# Nanobody designs against ribonuclease P protein component 2

A tryptophan on a helix, flanked by small and charged residues, was the most distinctive feature of this site on ribonuclease P protein component 2 from Candidatus Bathyarchaeota. The binder was a nanobody, with three loops (CDR1, CDR2 and CDR3) carried on a framework. All structures and binding outcomes here were predicted from modeled complexes rather than measured.

Target sequence: MCGAWDPRCQGRSRLLKRVKRRYIALVIDSGFVFTERELLDAVWAAITRLYGEYGASQTGLAPISFDEANKAAIIRTSLVTLQLVRASIASITRIAGKDAAVHVTAISGTIKSLREKSVKTSQGHQKKA

Starting nanobody: QWQLVESGGGLVQAGGSLRLSCTASGFTSSIRSGGWYRQTAGNEREWVAFIFFGDETNYADSVKGRFTISRDNAKNTVYLQMNSLKPEDTAVYYCATPVLRGGVYENYWGQGTPVTVSS

Co-folded model of the target and the binder:
């Protein structure tokens, strides 16, 4: 539809042009209640600290869902920055100034597949591990 | 309309101090978290310091012990106190706060304030 040499198409989507994306399921280990914004701030700051502003700007970090009661969330990143984001999440030790850890429980190209992986991980296979 | 305005930059001798300010206007709420970055010619912006909601702070290794980030929510202002300045601290200093725009979390930037540290 839009050719690679068409200048009008090239100017429309600089960072996210035809970029494959990944959804990341998170579970947070904390002794306190926190907001979606507090979680996103912690993730953003961890990425910036480890990989700089350029690395952070390339992630396309997006909140997808947030379950405050179960301390669970889904975020989206670009595929090319997935490992950068995973490493950054592993480095988080605080949310909103309080001790917390953020665990990646599943990664997928679609939300549907992600939710299926998260259910299987929590229900069936955790007993063996 | 959102605006971040840095101030406090200038020329200072090595060993000296400067205090940078970043004041936000047009935002629907005060800056909850934000950071300072710096850039020299021909290089990418380098993260310097970040302050979180709840007042936790993080610093780049190159500035730990010399720089302090703080916030005054009543003035909607984030500060960077820079002590024991070195010539390698010479840069244009920017403040930024992450915002959710179009479903994506990314920095909103100020215009920058130049800092020159002479030997």
């Amino acid at each position: 539809m839009c050719g690679a040499w068409d200048p009008r198409c090239q100017g429309r989507s600089r960072l996210l042009k035809r970029v494959k994306r990944r959804y990341i399921a998170l579970v947070i280990d904390s002794g306190f209640v926190f907001t979606e914004r507090e979680l996103l701030d912690a993730v953003w700051a961890a990425i910036t600290r480890l990989y700089g502003e350029y690395g952070a700007s390339q992630t396309g970090l997006a909140p997808i869902s947030f379950d405050e009661a179960n301390k669970a969330a889904i975020i989206r990143t670009s595929l090319v920055t997935l490992q950068l984001v995973r490493a950054s999440i592993a480095s988080i030790t605080r949310i909103a100034g309080k001790d917390a850890a953020v665990h990646v429980t599943a990664i997928s190209g679609t939300i549907k597949s992600l939710r299926e992986k998260s259910v299987k991980t929590s229900q069936g296979h955790q007993k063996k591990a | 309309q959102w605006q971040l305005v840095e101030s406090g930059g200038g020329l200072v001798q090595a060993g000296g101090s400067l205090r940078l300010s970043c004041t936000a206007s047009g935002f629907t709420s005060s800056i909850r978290s934000g950071g300072w970055y710096r850039q020299t010619a021909g290089n990418e912006r380098e993260w310097v310091a970040f302050i979180f909601f709840g007042d936790e702070t993080n610093y780049a290794d190159s500035v730990k012990g010399r720089f302090t980030i703080s916030r005054d929510n009543a003035k909607n202002t984030v500060y960077l106190q820079m002590n024991s300045l070195k010539p390698e601290d010479t840069a244009v200093y920017y403040c930024a706060t992450p915002v959710l725009r179009g479903g994506v979390y990314e920095n909103y930037w100020g215009q920058g304030t130049p800092v020159t540290v002479s030997s």

Residues were numbered sequentially along each chain, without an antibody scheme. At the start, binder Pro98, Tyr105 and Asn107 in CDR3 gathered around the target's tryptophan, Trp44. Binder Phe50 and Phe52 in CDR2 covered target Ala45, while Ser33 in CDR1 hydrogen-bonded to target Asp41. Each design was compared with the parent sequence, meaning the best one up to that point.

## Glycine 34 to methionine and asparagine 58 to glycine

Replacing glycine 34 with methionine in CDR1 and asparagine 58 with glycine in CDR2 gave a design that ranked higher. Neither new residue held a steady contact, and Asn58 had only grazed target Arg49. Elsewhere, binder Phe53 gained packing with target Ala96 and a backbone hydrogen bond to Gly97, while a salt bridge to target Arg94 and hydrogen bonds to Arg37 disappeared. The benefit may have been indirect, and neither replacement could be credited alone. Both were carried forward.

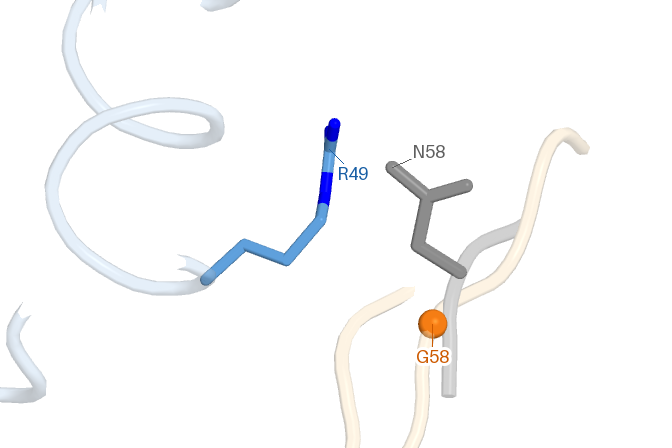
Asparagine 58 to glycine near target Arg49, with the old side chain gray, the new residue orange and the target blue. These views use one predicted model apiece and draw its polar contacts as dashes; the discussion ignores those that don't recur across predictions.

## Tyrosine 105 to lysine

With tyrosine 105 changed to lysine, the nanobody was predicted to bind far worse. This CDR3 tyrosine had rested against target Leu40, Trp44 and Leu61, hydrogen-bonded to Asp41 and paired its backbone with Leu61. The variant could not be placed reliably, perhaps because a flexible, charged chain suited that largely hydrophobic patch poorly.

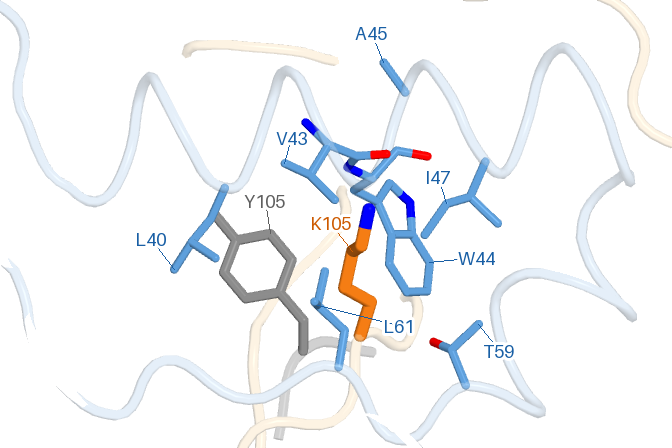
Tyrosine 105 to lysine, overlaid on the parent pose, with target Leu40, Trp44 and Leu61.

## Valine 104 to glycine

Changing valine 104 to glycine in CDR3 ranked far lower. Valine had lain against target Gly60, whereas glycine only skimmed Leu61 and Ala62. Hydrogen bonds to target Arg37 returned, but apparently could not offset the lost packing or a looser loop.

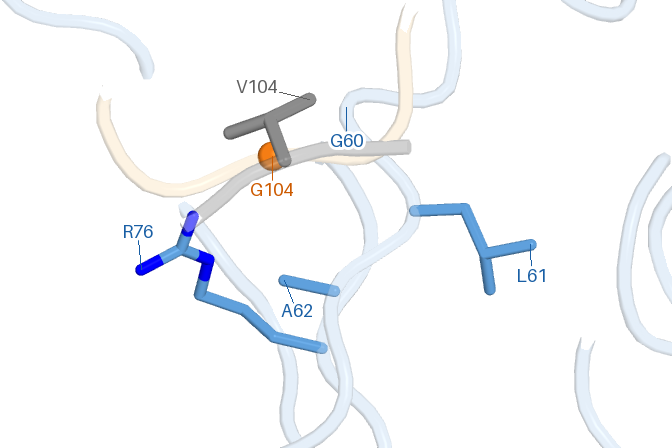
Valine 104 to glycine beside target Gly60, Leu61 and Ala62.

## Phenylalanine 53 to serine

The replacement of phenylalanine 53 with serine in CDR2 ranked better. The ring had contacted target Glu38 and Ala96, and the backbone had bonded to Gly97; serine kept only faint contact with Glu38 and Ala96. These losses did not explain the gain, although a small polar residue may have fitted more comfortably beside the glutamate. Ser53 joined the parent sequence.

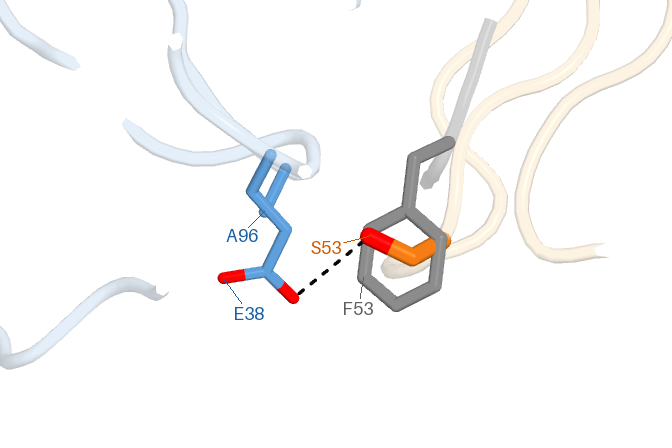
Phenylalanine 53 to serine near target Glu38 and Ala96.

## Proline 98 to tyrosine and glycine 103 to leucine

A design combining proline 98 to tyrosine with glycine 103 to leucine ranked far worse. In the parent's CDR3, proline had met target Trp44 and bonded through its backbone to Arg37, while glycine had brushed target Leu61, Ala62 and Pro63. No dependable complex emerged. Either larger side chain might have disturbed the loop's shape.

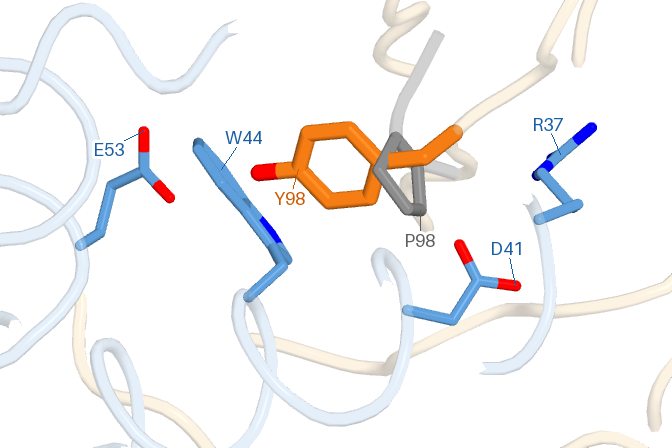
Proline 98 to tyrosine, overlaid on the parent pose, with target Arg37, Asp41 and Trp44.

## Serine 53 to tyrosine

Serine 53 to tyrosine was predicted to bind far worse. Where serine had hardly reached the target, tyrosine pressed against its Asp41 and Ala96, and binder Trp47 gained contact with target Gly52. More contact was therefore no guarantee of a better rank. Together with the phenylalanine result, this suggested that an aromatic ring was too bulky here.

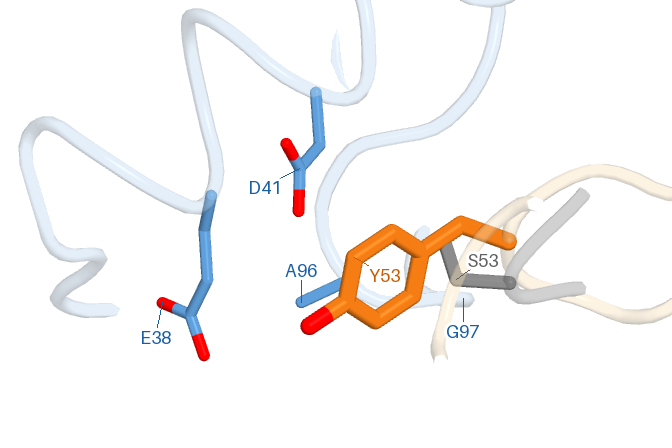
Serine 53 to tyrosine, with the parent laid onto the new pose, near target Glu38, Asp41 and Ala96.

## Phenylalanine 50 to tryptophan

Changing phenylalanine 50 to tryptophan in CDR2 produced a design predicted to bind better. Phenylalanine had covered target Ala45 and Thr48 in the parent, whereas tryptophan covered Trp44 and Ala45. The broader ring plausibly spanned the small alanine and reached the target's tryptophan more effectively. Trp50 was kept.

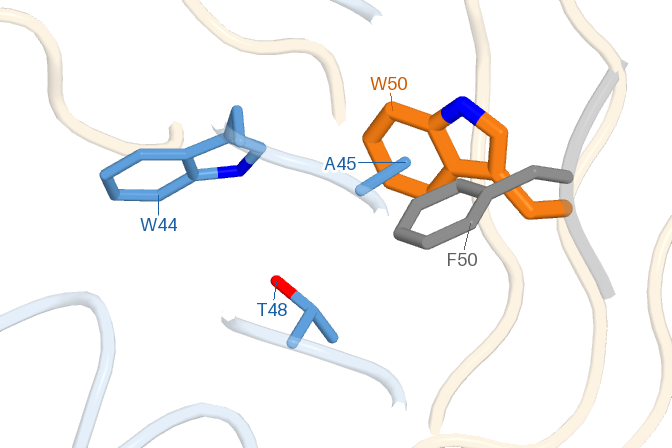
Phenylalanine 50 to tryptophan with target Trp44, Ala45 and Thr48.

## Glycine 103 to alanine

The design with glycine 103 changed to alanine ranked far lower. Glycine had made only glancing contact with target Leu61, Ala62 and Pro63, yet adding a methyl group left the binder without a trustworthy placement. CDR3 may have needed the tight clearance or unusual backbone angles that glycine allows.

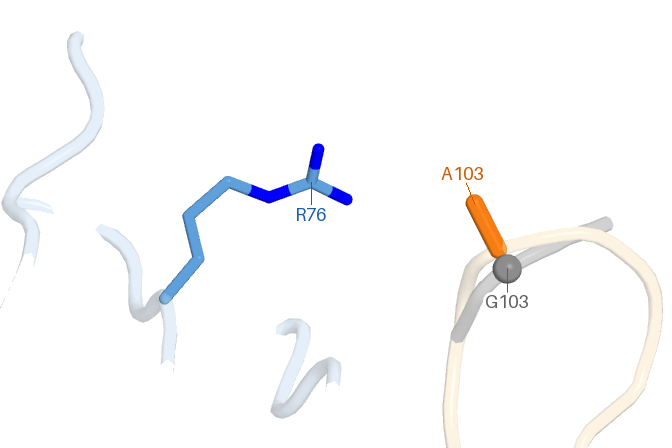
Glycine 103 to alanine near target Arg76.

## Tyrosine 105 to isoleucine

Replacing tyrosine 105 with isoleucine ranked far worse. Isoleucine preserved the packing against target Leu40, Trp44 and Leu61 and the backbone bond to Leu61, but lost tyrosine's hydrogen bonds to Arg37 and Asp41. The binder shifted, and its Ser33 also lost the bond to target Asp41. Hydrophobic contact alone seemed insufficient.

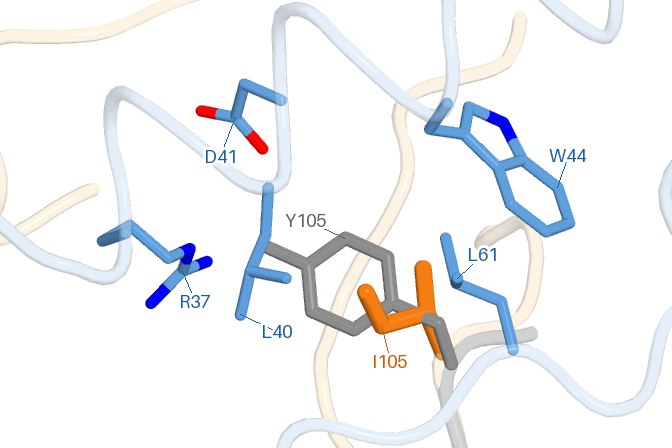
Tyrosine 105 to isoleucine among target Arg37, Leu40, Asp41, Trp44 and Leu61.

## Tryptophan 50 to serine

Tryptophan 50 to serine was predicted to bind worse. Packing against target Trp44 and Ala45 gave way to a slight touch on Thr48. Binder Trp47 and Phe52 picked up contacts, but Ser33 let go of target Asp41, and binder Tyr37 of target Thr48. This supported the inference that position 50 benefited from a broad ring.

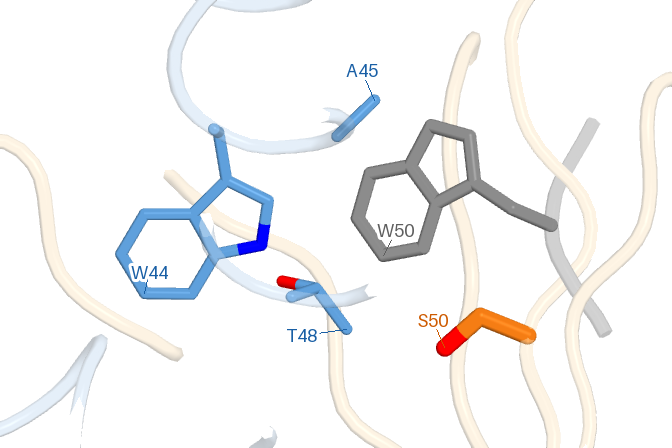
Tryptophan 50 to serine with target Trp44, Ala45 and Thr48.

## Valine 104 to proline and glutamate 106 to lysine

Together, valine 104 to proline and glutamate 106 to lysine ranked far lower. Proline still lay against target Gly60, and lysine, like glutamate, scarcely reached target Trp44, so the contacts offered no explanation. A constrained CDR3 backbone or the reversed charge could have been responsible.

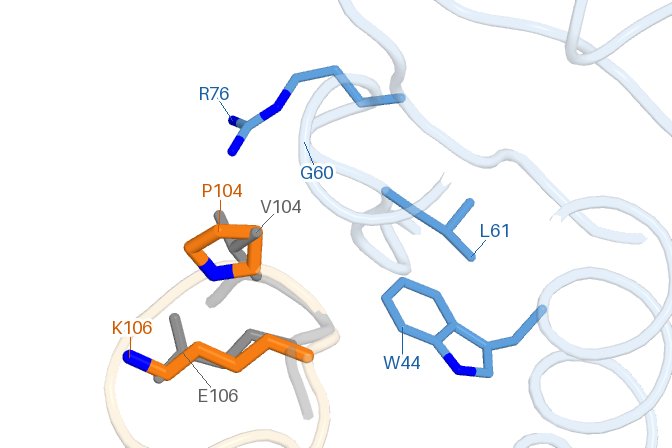
Valine 104 to proline and glutamate 106 to lysine near target Trp44, Gly60, Leu61 and Arg76.

## Proline 98 to aspartate

With proline 98 changed to aspartate, the design ranked far worse. Proline had supplied packing against target Trp44 and a backbone bond to Arg37; the variant's position on the target was uncertain. Aspartate probably removed a useful backbone restraint, and may have brought negative charge too near target Asp41.

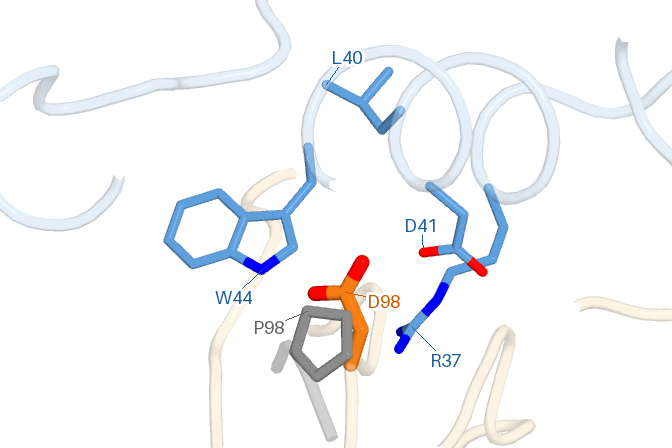
Proline 98 to aspartate, overlaid on the parent pose, with target Arg37, Asp41 and Trp44.

## Serine 33 to threonine and serine 53 to threonine

Changing both serine 33 and serine 53 to threonine left the rank about the same. Thr33 preserved the hydrogen bond and packing with target Asp41, and Thr53 stayed at the fringe, near target Glu38 and Asp41. Binder Asn107 gained a hydrogen bond to target Glu53, while Tyr105 lost its bond to target Arg37. Small hydroxyl side chains seemed acceptable at both positions, and the parent sequence kept its serines.

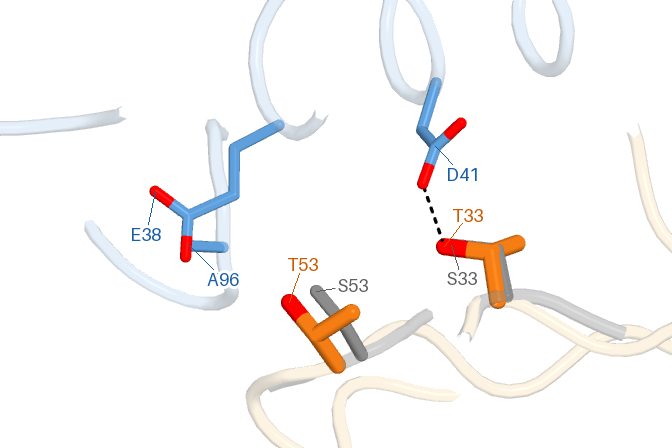
Serine 33 to threonine and serine 53 to threonine near target Glu38, Asp41 and Ala96.

## Tyrosine 105 to phenylalanine

Tyrosine 105 to phenylalanine was predicted to bind far worse. The parent's tyrosine had combined ring packing with hydrogen bonds to target Arg37 and Asp41. Phenylalanine lacked only the hydroxyl, yet yielded no convincing complex, suggesting that this group helped anchor CDR3.

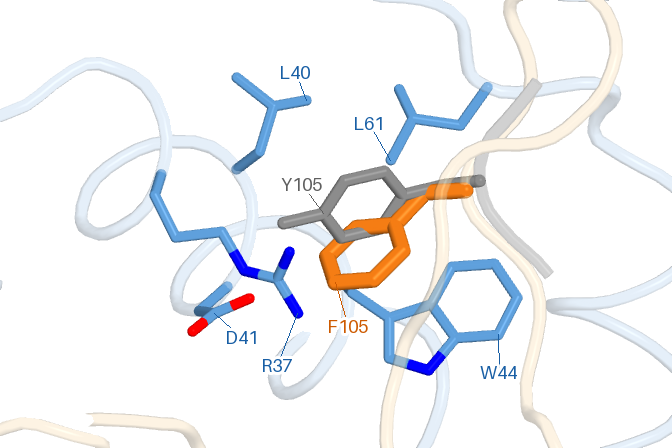
Tyrosine 105 to phenylalanine, overlaid on the parent pose, with target Arg37, Asp41 and Trp44.

## Valine 104 to tryptophan and glutamate 106 to aspartate

Pairing valine 104 to tryptophan with glutamate 106 to aspartate ranked far lower. Valine had fitted against target Gly60 and glutamate had grazed target Trp44, but the new arrangement was too uncertain to read. Crowding by the large ring was plausible, although the shorter acid could also have contributed.

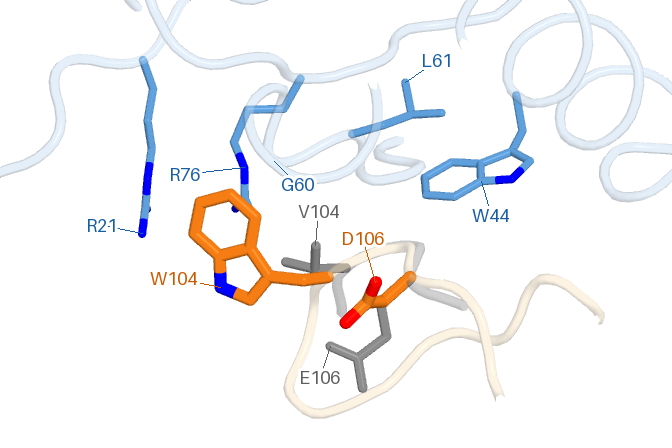
Valine 104 to tryptophan and glutamate 106 to aspartate near target Arg21, Trp44, Gly60 and Arg76.

## Tyrosine 105 to leucine

Replacing tyrosine 105 with leucine gave a design that ranked far worse. No reliable placement was found. Leucine offered neither a ring for target Trp44 nor a hydroxyl for the charged residues nearby, consistent with this position needing tyrosine's combination of shape and polarity.

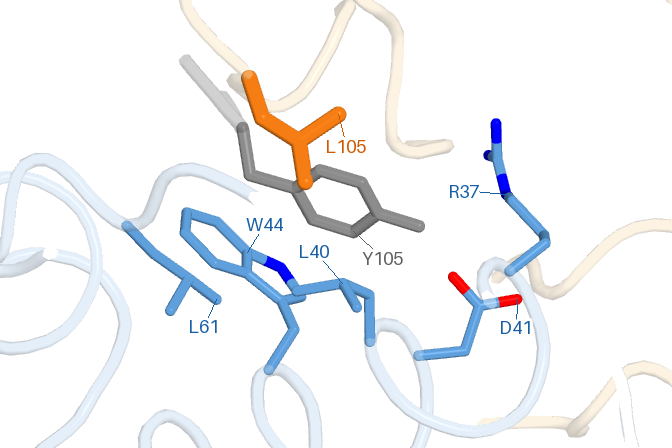
Tyrosine 105 to leucine, overlaid on the parent pose, with target Arg37, Leu40, Asp41 and Trp44.

## The resulting nanobody

The best design overall carried glycine 34 to methionine, phenylalanine 50 to tryptophan, phenylalanine 53 to serine and asparagine 58 to glycine. It ranked far higher than the start, and its interface was predicted with confidence.

Final sequence: QWQLVESGGGLVQAGGSLRLSCTASGFTSSIRSMGWYRQTAGNEREWVAWIFSGDETGYADSVKGRFTISRDNAKNTVYLQMNSLKPEDTAVYYCATPVLRGGVYENYWGQGTPVTVSS

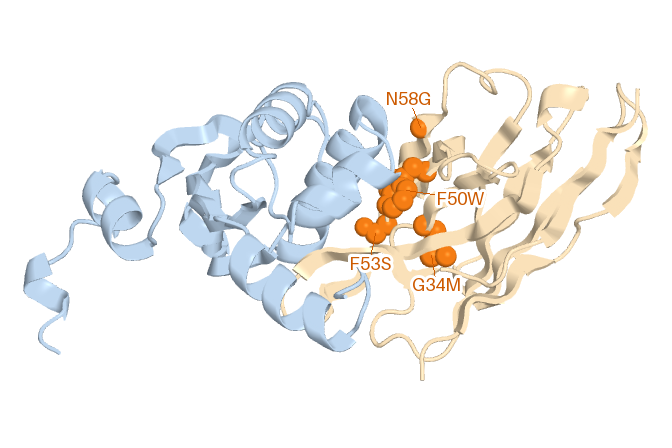
The whole final complex, with the target pale blue, the binder pale orange and side chains that differ from the start as orange spheres.

## What the target asked of a binder

The predictions favored a binder that surrounded target Trp44 while hydrogen-bonding to Arg37 and Asp41. Binder Tyr105 did both, and lysine, isoleucine, phenylalanine and leucine all ranked far below it. The rest of CDR3 did best with rigid Pro98, tiny Gly103 and compact, hydrophobic Val104.

In CDR2, the predictions preferred a large aromatic residue at position 50, over target Trp44 and Ala45, but a small polar one at 53. A small hydroxyl side chain at binder position 33 suited target Asp41. Framework residues Tyr37, Glu44, Trp47 and Trp109 extended the interface across target Thr48, Arg49, Glu53 and Tyr54, though they were never varied.

The choices to avoid, according to these predictions, were losing the tyrosine at 105, placing a ring at 53, shrinking position 50 to serine, and altering the CDR3 residues that probably set the loop's shape, even where they made little direct contact.